Scientist: The surface our nanobody covers is a largely hydrophobic helical patch, plus a long polar tail, on a ribbon-helix-helix domain-containing protein from Rhodobacterales.

The target sequence is: MKGPPQKHSLTLKGHRTSVSLEAEFWLAFRAIAARQGRPLNDLAAEIDAARMPGTGLASALRVFVLKDLQSRAGPPSADSSRDASEKNGTDPSNGVCSPVATARPE

The starting nanobody is: QLQLQESGPGLVKPSETLSLTCTVSFGSINIGLVYWGWIRQPPGKGLEWIGHINLFENTDYEPSLENRVTISVDTSKNQFSLKLSSVTAADTAVYYCARGNTKYYFTHRGQGTLVTVSS

This is the structural model for those sequences.
Amino acid sequence: MKGPPQKHSLTLKGHRTSVSLEAEFWLAFRAIAARQGRPLNDLAAEIDAARMPGTGLASALRVFVLKDLQSRAGPPSADSSRDASEKNGTDPSNGVCSPVATARPE
Amino acid sequence: QLQLQESGPGLVKPSETLSLTCTVSFGSINIGLVYWGWIRQPPGKGLEWIGHINLFENTDYEPSLENRVTISVDTSKNQFSLKLSSVTAADTAVYYCARGNTKYYFTHRGQGTLVTVSS
């Protein structure tokens, strides 16, 4: 196994940052975004907001890629290739509509 | 189509721990940036958010419950769970497990299970 991490630029919530990822992880991350029909920066920003405090963004991206691969390798699941917007937010009543379920804003 | 099913005891004694499991069918708990959570509805009241967990196991809980609640995931069983310790009659409610695509609201939920806290 070879190939040091390489720096890659991302724009998160309007500011530039960089992450160091091995090429295999970077390519897999881009492939996930492409399969989901999502801009790469939007997916990265969601991962940054969802990661555990005290973990780096590069580590969170690697874990995200790993878990996506695991879910595709031996799934009881049907399909995770959801479109960019499930319902465009037009009908939250089709599922849970919880006015008190607001998570703490970041 | 994604399905969520709550399971667990319907009766819990005061001061004990309420423990529920949500089994996810026709979808993977481990895929995507989704939030798996619990809500409840006490008799005669509106829905109350309890908390949620994501694929990184990052949790967020209702502040008033934070010291008594634990949400966890078992990806091998495609399940997530709720434990609420030191229950009182005020914890009697219909409990729903749920999934959301954002941390602000849920888009799917189970049918709910009544948990009664009583001697």
């Amino acid at each position: 196994m070879k190939g040091p991490p390489q720096k890659h630029s991302l724009t998160l919530k309007g500011h530039r940052t960089s992450v160091s990822l091995e090429a295999e992880f970077w390519l897999a991350f881009r492939a996930i975004a492409a399969r989901q029909g999502r801009p790469l920066n939007d997916l990265a920003a969601e991962i940054d907001a969802a990661r555990m405090p005290g973990t780096g963004l590069a580590s969170a991206l690697r874990v995200f890629v790993l878990k996506d691969l695991q879910s595709r390798a031996g799934p009881p699941s049907a399909d995770s290739s959801r479109d960019a917007s499930e319902k465009n937010g037009t009908d939250p009543s089709n599922g849970v509509c919880s006015p008190v379920a607001t998570a703490r804003p970041e | 189509q994604l399905q969520l099913q709550e399971s667990g005891p319907g009766l819990v004694k005061p001061s004990e721990t309420l423990s529920l499991t949500c089994t996810v069918s026709f979808g993977s708990i481990n895929i995507g940036l989704v939030y798996w959570g619990w809500i409840r509805q006490p008799p005669g009241k509106g829905l109350e958010w309890i908390g949620h967990i994501n694929l990184f196991e990052n949790t967020d809980y209702e502040p008033s419950l934070e010291n008594r609640v634990t949400i966890s995931v078992d990806t091998s069983k495609n399940q997530f769970s709720l434990k609420l310790s030191s229950v009182t009659a005020a914890d009697t409610a219909v409990y729903y497990c749920a999934r959301g695509n954002t941390k602000y609201y849920f888009t799917h939920r189970g049918q709910g299970t009544l948990v009664t806290v009583s001697s």

Colleague: Every structure and binding change we discuss is a computed prediction, not a measurement. Numbering runs sequentially along each chain rather than by an antibody scheme. Each variant is built on and compared with the parent, the best design so far.

Scientist: What does tyrosine in place of Leu33 do in the binder's CDR1?

Colleague: Predicted binding is reduced. Leu33 rests against the target's Glu46, Ile47 and Phe64. The variant has no reliable pose, so I can only infer that a large ring with a polar tip fits poorly there.

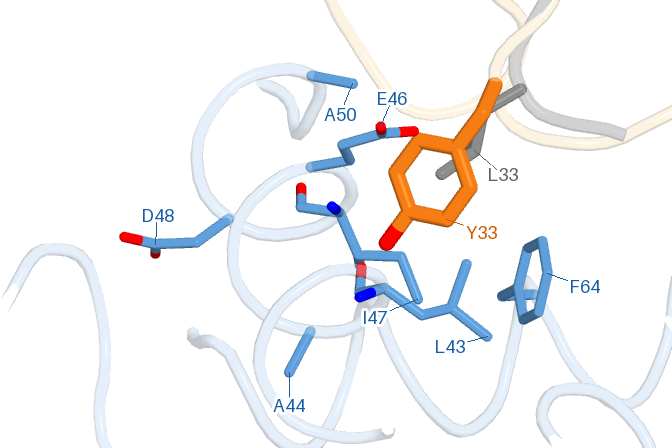
Tyrosine (orange) in place of Leu33 (gray), overlaid on the parent's pose, with target residues including Glu46, Ile47 and Phe64 in blue. These views use one predicted model apiece and draw its polar contacts as dashes; the text follows the consensus of the predictions, so the two can differ.

Scientist: And histidine in place of Asn30 in CDR1, with tyrosine in place of Asp60 in CDR2?

Colleague: That comes out behind in the prediction. Asn30 only grazes the target's Lys67, Gln70 and Ser71, while Asp60 forms a salt bridge with target Arg104. Losing that charge may matter, but the replacements aren't separated and the new pose is uncertain.

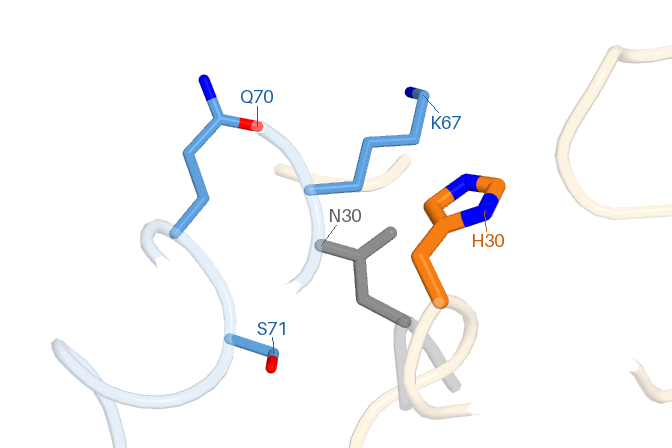
Histidine in place of Asn30, near target Lys67, Gln70 and Ser71.

Scientist: What about proline in place of Leu33?

Colleague: It is expected to hurt. No dependable pose emerges, but proline restricts the backbone and might bend CDR1 away from the target's Ile47 and Phe64.

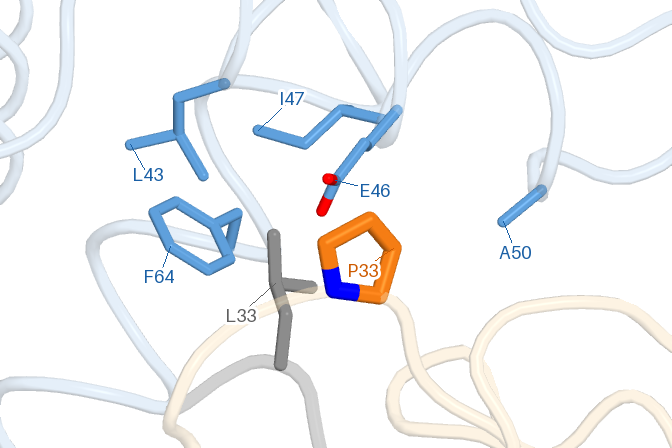
Proline in place of Leu33, beside target Glu46, Ile47 and Phe64.

Scientist: In CDR3, how about phenylalanine in place of Asn101 and tyrosine in place of Phe106?

Colleague: The pair is inferior by the score. Asn101 lightly touches target Arg82 and Glu86, and Phe106 brushes target Cys97 and Ala101. With the variant's pose unresolved, these faint contacts don't explain the loss.

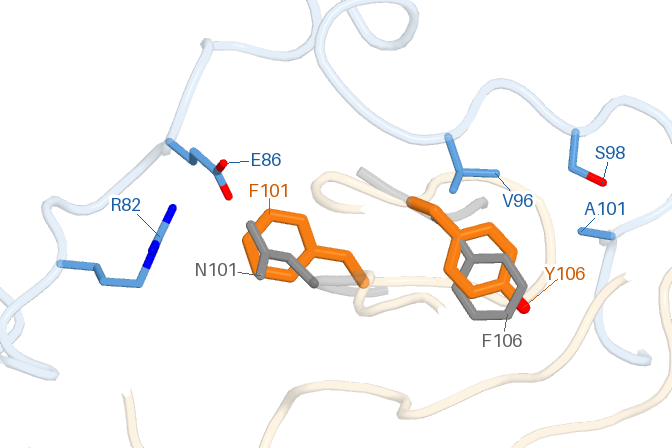
Phenylalanine in place of Asn101 and tyrosine in place of Phe106, overlaid on the parent's pose near target Arg82, Glu86 and Ala101.

Scientist: Suppose CDR1 has aspartate in place of Asn30 and methionine in place of Tyr35?

Colleague: Predicted binding falls. Both original residues make only glancing contact, Asn30 around target Lys67 and Tyr35 at target Ala50. The variant can't be placed reliably, and the cause stays open.

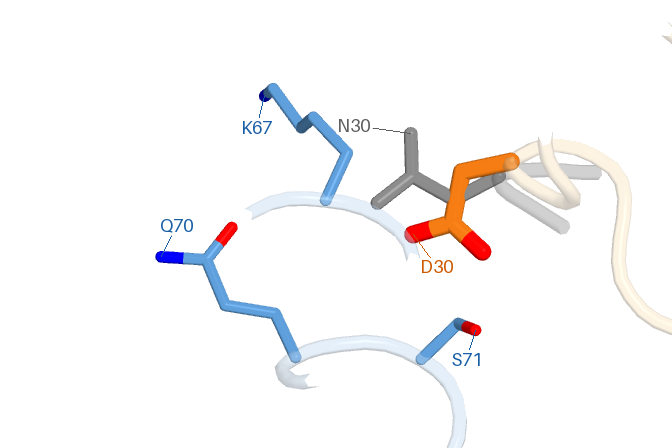
Aspartate in place of Asn30, with target Lys67, Gln70 and Ser71.

Scientist: What happens with aspartate in place of Asn58, in CDR2?

Colleague: It trails the parent in the prediction. Asn58 hydrogen-bonds to the backbone of target Ala50 and Arg51 and leans on Met52. There is no trustworthy new pose, but aspartate has nearly the same shape, so its charge or its inability to donate a side-chain hydrogen bond is the likely problem.

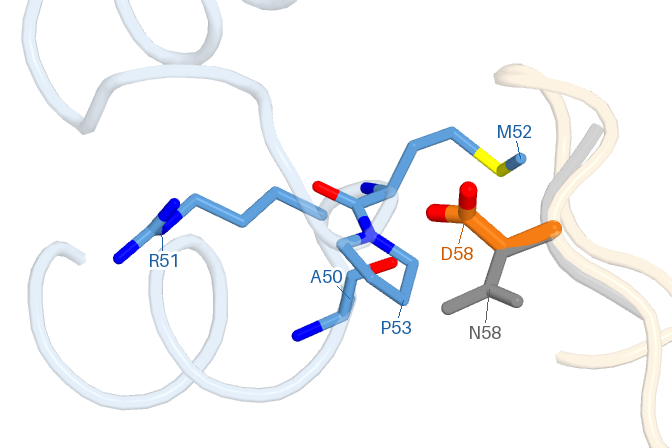
Aspartate in place of Asn58, overlaid on the parent's pose beside target Ala50, Arg51 and Met52.

Scientist: And isoleucine in place of Asn58, with serine in place of Tyr105 in CDR3?

Colleague: Together they are expected to hurt. Isoleucine's side chain can't hydrogen-bond to the target backbone, and serine lacks the ring that lies against target Pro92. Either could matter, and the new contacts are unknown.

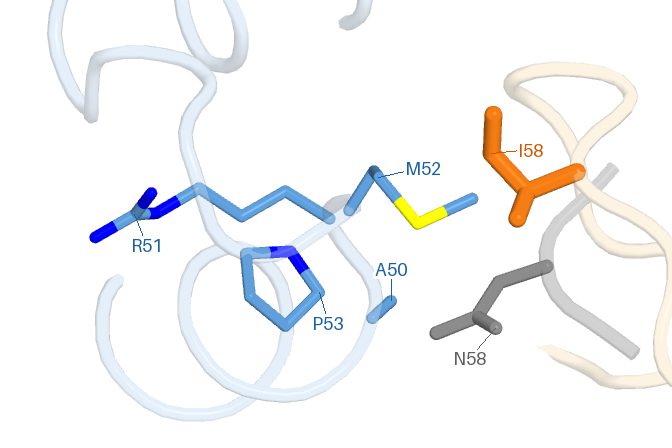
Isoleucine in place of Asn58, near target Ala50, Arg51 and Met52.

Scientist: How does methionine in place of Phe26 fare, in CDR1?

Colleague: Predicted binding is essentially unchanged, and the parent stays. Phe26 only skims target Ala78, so its ring probably contributes little, though this variant's pose is also uncertain.

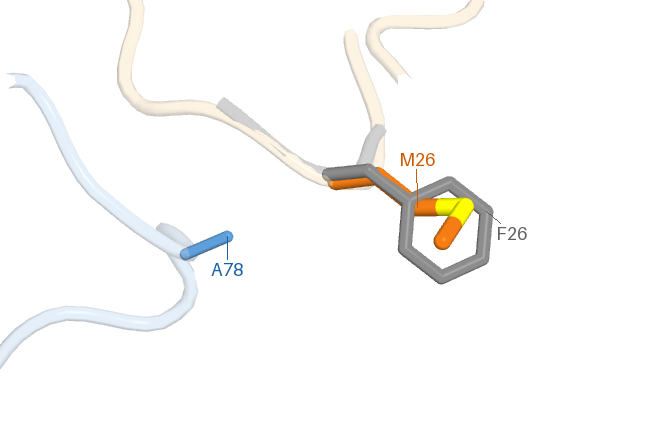
Methionine in place of Phe26, overlaid on the parent's pose near target Ala78.

Scientist: What of threonine in place of Ile31 in CDR1, plus tryptophan in place of Asn58?

Colleague: That variant is inferior by the score. Ile31 sits against target Ser71 and Ser80, and Asn58 supplies the amide that bonds to the target backbone. Both change at once and no clear pose results, so I can't assign the blame.

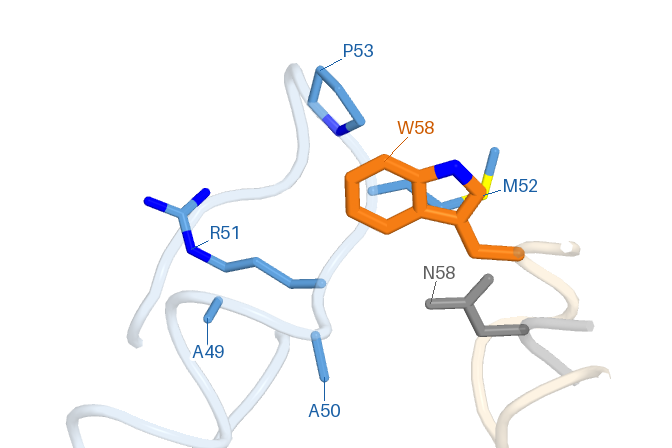
Tryptophan in place of Asn58, alongside target Ala50 through Pro53.

Scientist: And valine in place of Leu33?

Colleague: It comes out ahead in the prediction and becomes the parent. Val33 keeps leucine's contact with target Glu46 and Phe64, but not Ile47. The pose shifts, and binder Leu55 leaves target Lys67. Lost contacts don't explain a gain, but a compact hydrophobic residue may seat more easily, without tyrosine's bulk or proline's constraint.

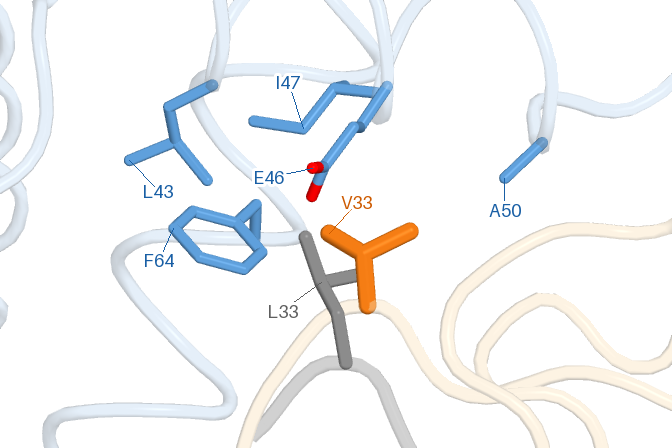
Valine in place of Leu33, with target Glu46, Ile47 and Phe64.

Scientist: In CDR3, what about asparagine in place of Arg99 and glutamine in place of Tyr104?

Colleague: Predicted binding is reduced. Neither residue at position 99 holds a steady target contact. Tyr104 lies against target Glu106, whereas Gln104 uses its backbone to hydrogen-bond to target Thr102. The pose moves and binder Leu55 regains target Lys67, which apparently doesn't make up for the lost ring or charge.

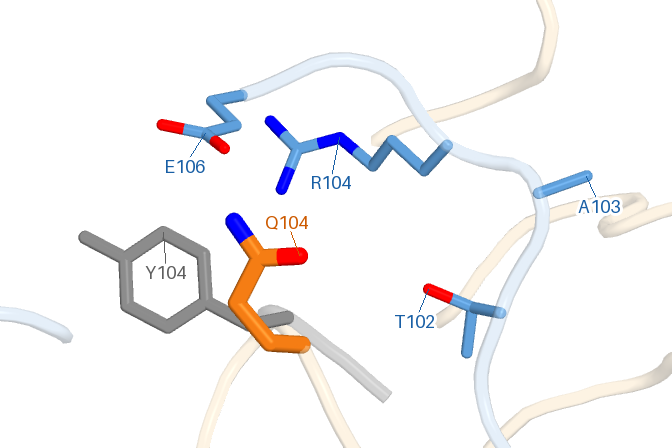
Glutamine in place of Tyr104, near target Thr102 and Glu106.

Scientist: What does phenylalanine in place of Tyr35 do?

Colleague: It comes out far behind in the prediction, with no reliable pose. Tyr35 only brushes target Ala49 and Ala50, so its contacts don't account for so large a loss. Only the hydroxyl is removed, which suggests that group matters, perhaps by supporting the binder's own loops.

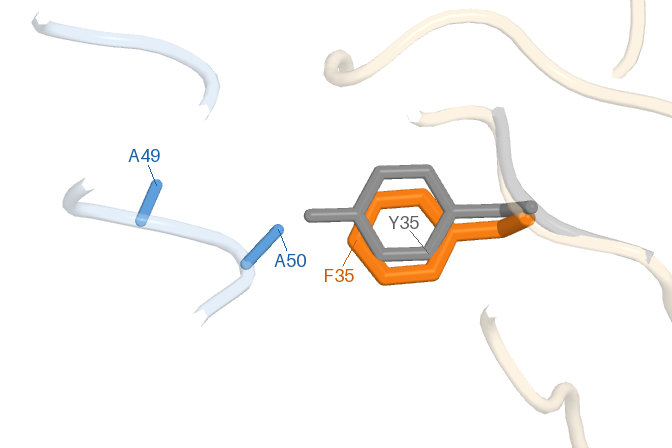
Phenylalanine in place of Tyr35, overlaid on the parent's pose by target Ala49 and Ala50.

Scientist: How about glutamine in place of Ile31?

Colleague: Predicted binding is improved, and Gln31 joins Val33 in the parent. Isoleucine presses on target Ser71 and Ser80, while glutamine only grazes them and Asp68. The pose shifts, returning binder Leu55 to target Lys67. That contact may help, and an amide plausibly suits these polar neighbours better.

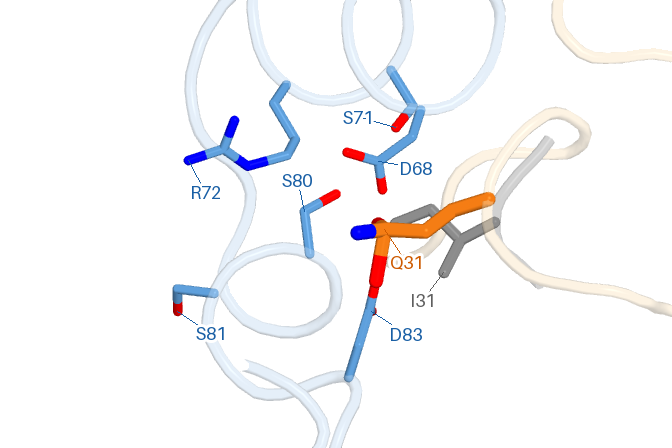
Glutamine in place of Ile31, among target Asp68, Ser71 and Ser80.

Scientist: And tyrosine in place of Val34 in CDR1, with tryptophan in place of Asn58?

Colleague: The pair is superior by the score, so both carry forward. Val34 has no lasting target contact, but Tyr34 reaches target Arg82, and aromatic rings pair well with arginine. Trp58 trades asparagine's hydrogen bonds for packing along target Ala50 through Pro53. In the shifted pose, binder Gln31 also hydrogen-bonds to and rests on target Ser71. Neither replacement can take sole credit.

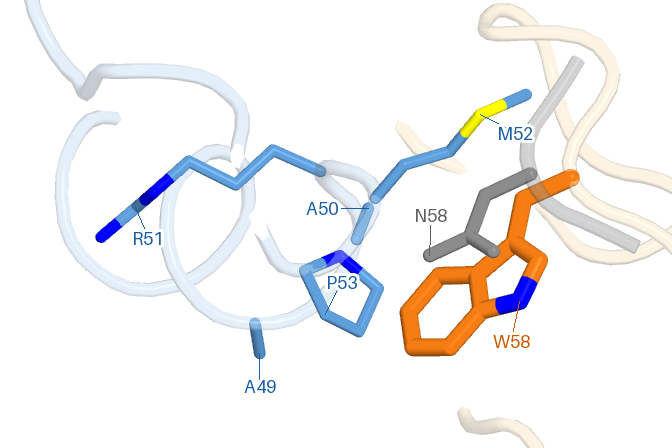
Tryptophan in place of Asn58, with target Ala50, Arg51, Met52 and Pro53.

Scientist: What follows from asparagine in place of Phe106?

Colleague: The prediction is about level, so the parent keeps phenylalanine. Phe106 now lies against target Val96, while Asn106 just skims target Ser98 as the pose adjusts. That hydrophobic contact seems dispensable.

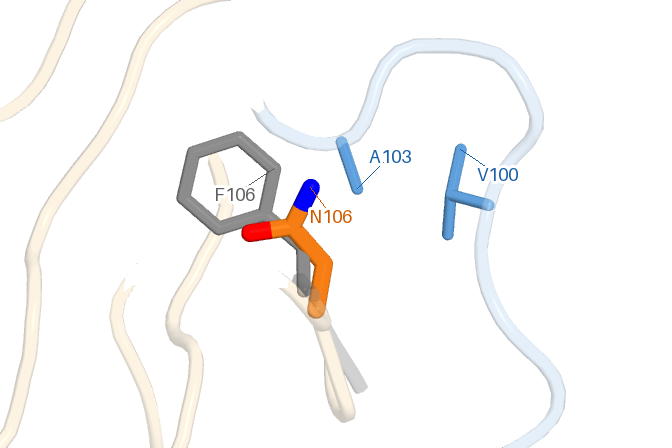
Asparagine in place of Phe106, with the parent overlaid on the new pose near target Val100 and Ala103.

Scientist: And alanine in place of Tyr34?

Colleague: That is expected to hurt. Alanine loses the contact with target Arg82. As the pose changes, binder Gln31 also loses its hold on target Ser71, and binder Leu55 leaves target Lys67. I infer that the ring helps position the neighbouring interface too.

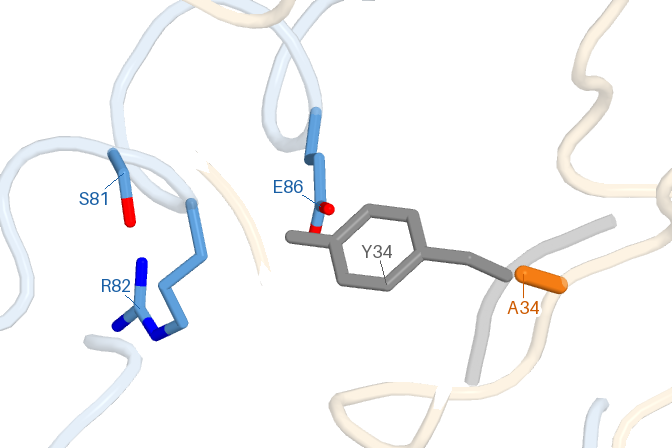
Alanine in place of Tyr34, near target Ser81, Arg82 and Glu86.

Scientist: What about glycine in place of Tyr34 with glutamine in place of Trp58?

Colleague: Predicted binding drops sharply, and no credible pose remains. The variant removes both the ring against target Arg82 and the ring along target Ala50 through Pro53. Glycine may also loosen CDR1, but these effects can't be separated.

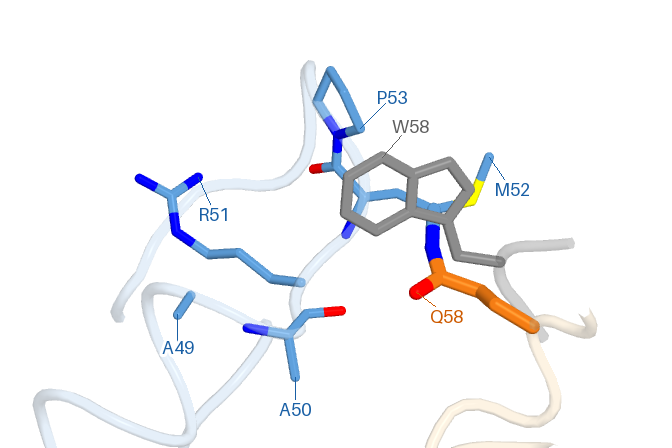
Glutamine in place of Trp58, beside target Ala50 through Pro53.

Scientist: Suppose we have tryptophan in place of Val33 and tyrosine in place of Asn101?

Colleague: That is far inferior by the score. In this parent, Val33 nestles against target Glu46, Ile47 and Phe64, and its backbone hydrogen-bonds to Arg82. Binder Asn101 bonds to and rests on the same arginine. Large rings may crowd this area, consistent with tyrosine at position 33, though there is no firm pose to show it.

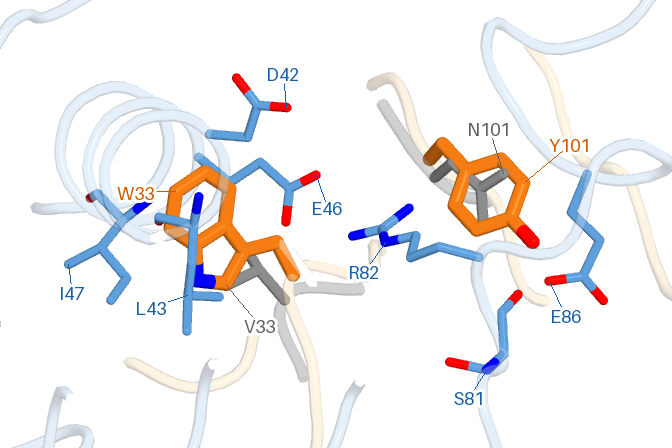
Tryptophan in place of Val33 and tyrosine in place of Asn101, overlaid on the parent's pose near target Glu46, Ile47 and Arg82.

Scientist: And asparagine in place of Trp58, with proline in place of Asn101?

Colleague: This comes out ahead in the prediction and becomes the parent. Asn58 gives up tryptophan's broad packing and recovers the hydrogen bonds to the backbone of target Ala50 and Arg51. Pro101 keeps a hydrogen bond to target Arg82, through its backbone, and lies against Glu86. With the pose shifted, binder Thr107 and His108 gain hydrogen bonds to target Glu86 and Asp83 respectively, while binder Asp60 loses its salt bridge to target Arg104. Proline may steady CDR3, but either replacement could drive the gain.

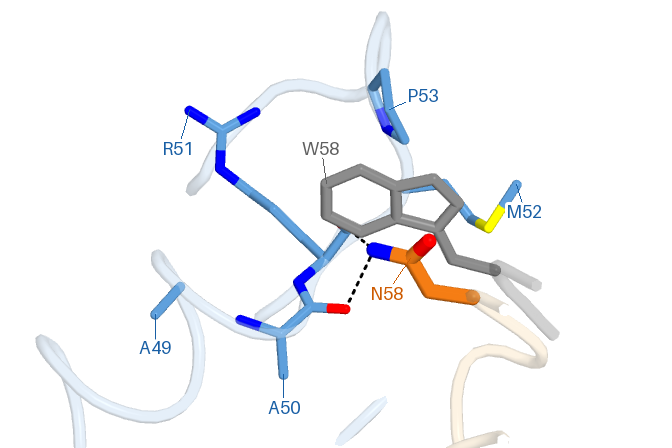
Asparagine in place of Trp58, with target Ala50, Arg51 and Met52.

Scientist: Which design is best overall?

Colleague: That newest parent, which is far ahead of the start in the prediction and has a confidently modelled interface. It carries glutamine in place of Ile31, valine in place of Leu33, tyrosine in place of Val34 and proline in place of Asn101.

Its sequence is: QLQLQESGPGLVKPSETLSLTCTVSFGSINQGVYYWGWIRQPPGKGLEWIGHINLFENTDYEPSLENRVTISVDTSKNQFSLKLSSVTAADTAVYYCARGPTKYYFTHRGQGTLVTVSS

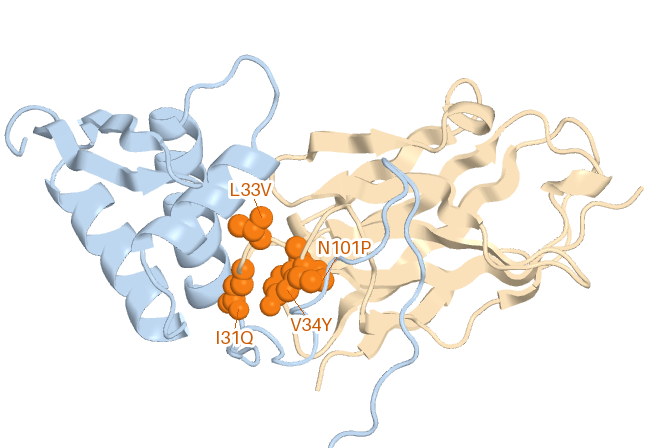
The final complex, with the target pale blue, the binder pale orange and side chains that differ from the start as orange spheres.

Scientist: So what does this target want from a binder?

Colleague: The predictions favor hydrophobic cover for the helical patch. A compact Val33 meets target Glu46, Ile47 and Phe64. The binder's Leu55 and Phe56, which are never varied, extend that cover toward target Lys67 and Val63. At the edges, amides suit the polar groups, with Gln31 at target Ser71, and Asn54 and Asn58 at the target backbone around Ala50.

Toward the tail, the favored design has Tyr34 and Pro101, the latter bonding to target Arg82. Its Arg99, Thr107 and His108 offer positive charge or hydrogen bonds to the acidic stretch formed by target Asp83 and Glu86. Farther along, the framework's Ile39, Leu47 and Trp49 cover the region of target Cys97 and Pro99.

The predictions argue against aromatic bulk or proline at binder position 33, shrinking Tyr34, removing Tyr35's hydroxyl and putting aspartate at 58. Positions 26 and 106 look more tolerant, but Tyr35 warns against assuming that a residue with little target contact is free to change.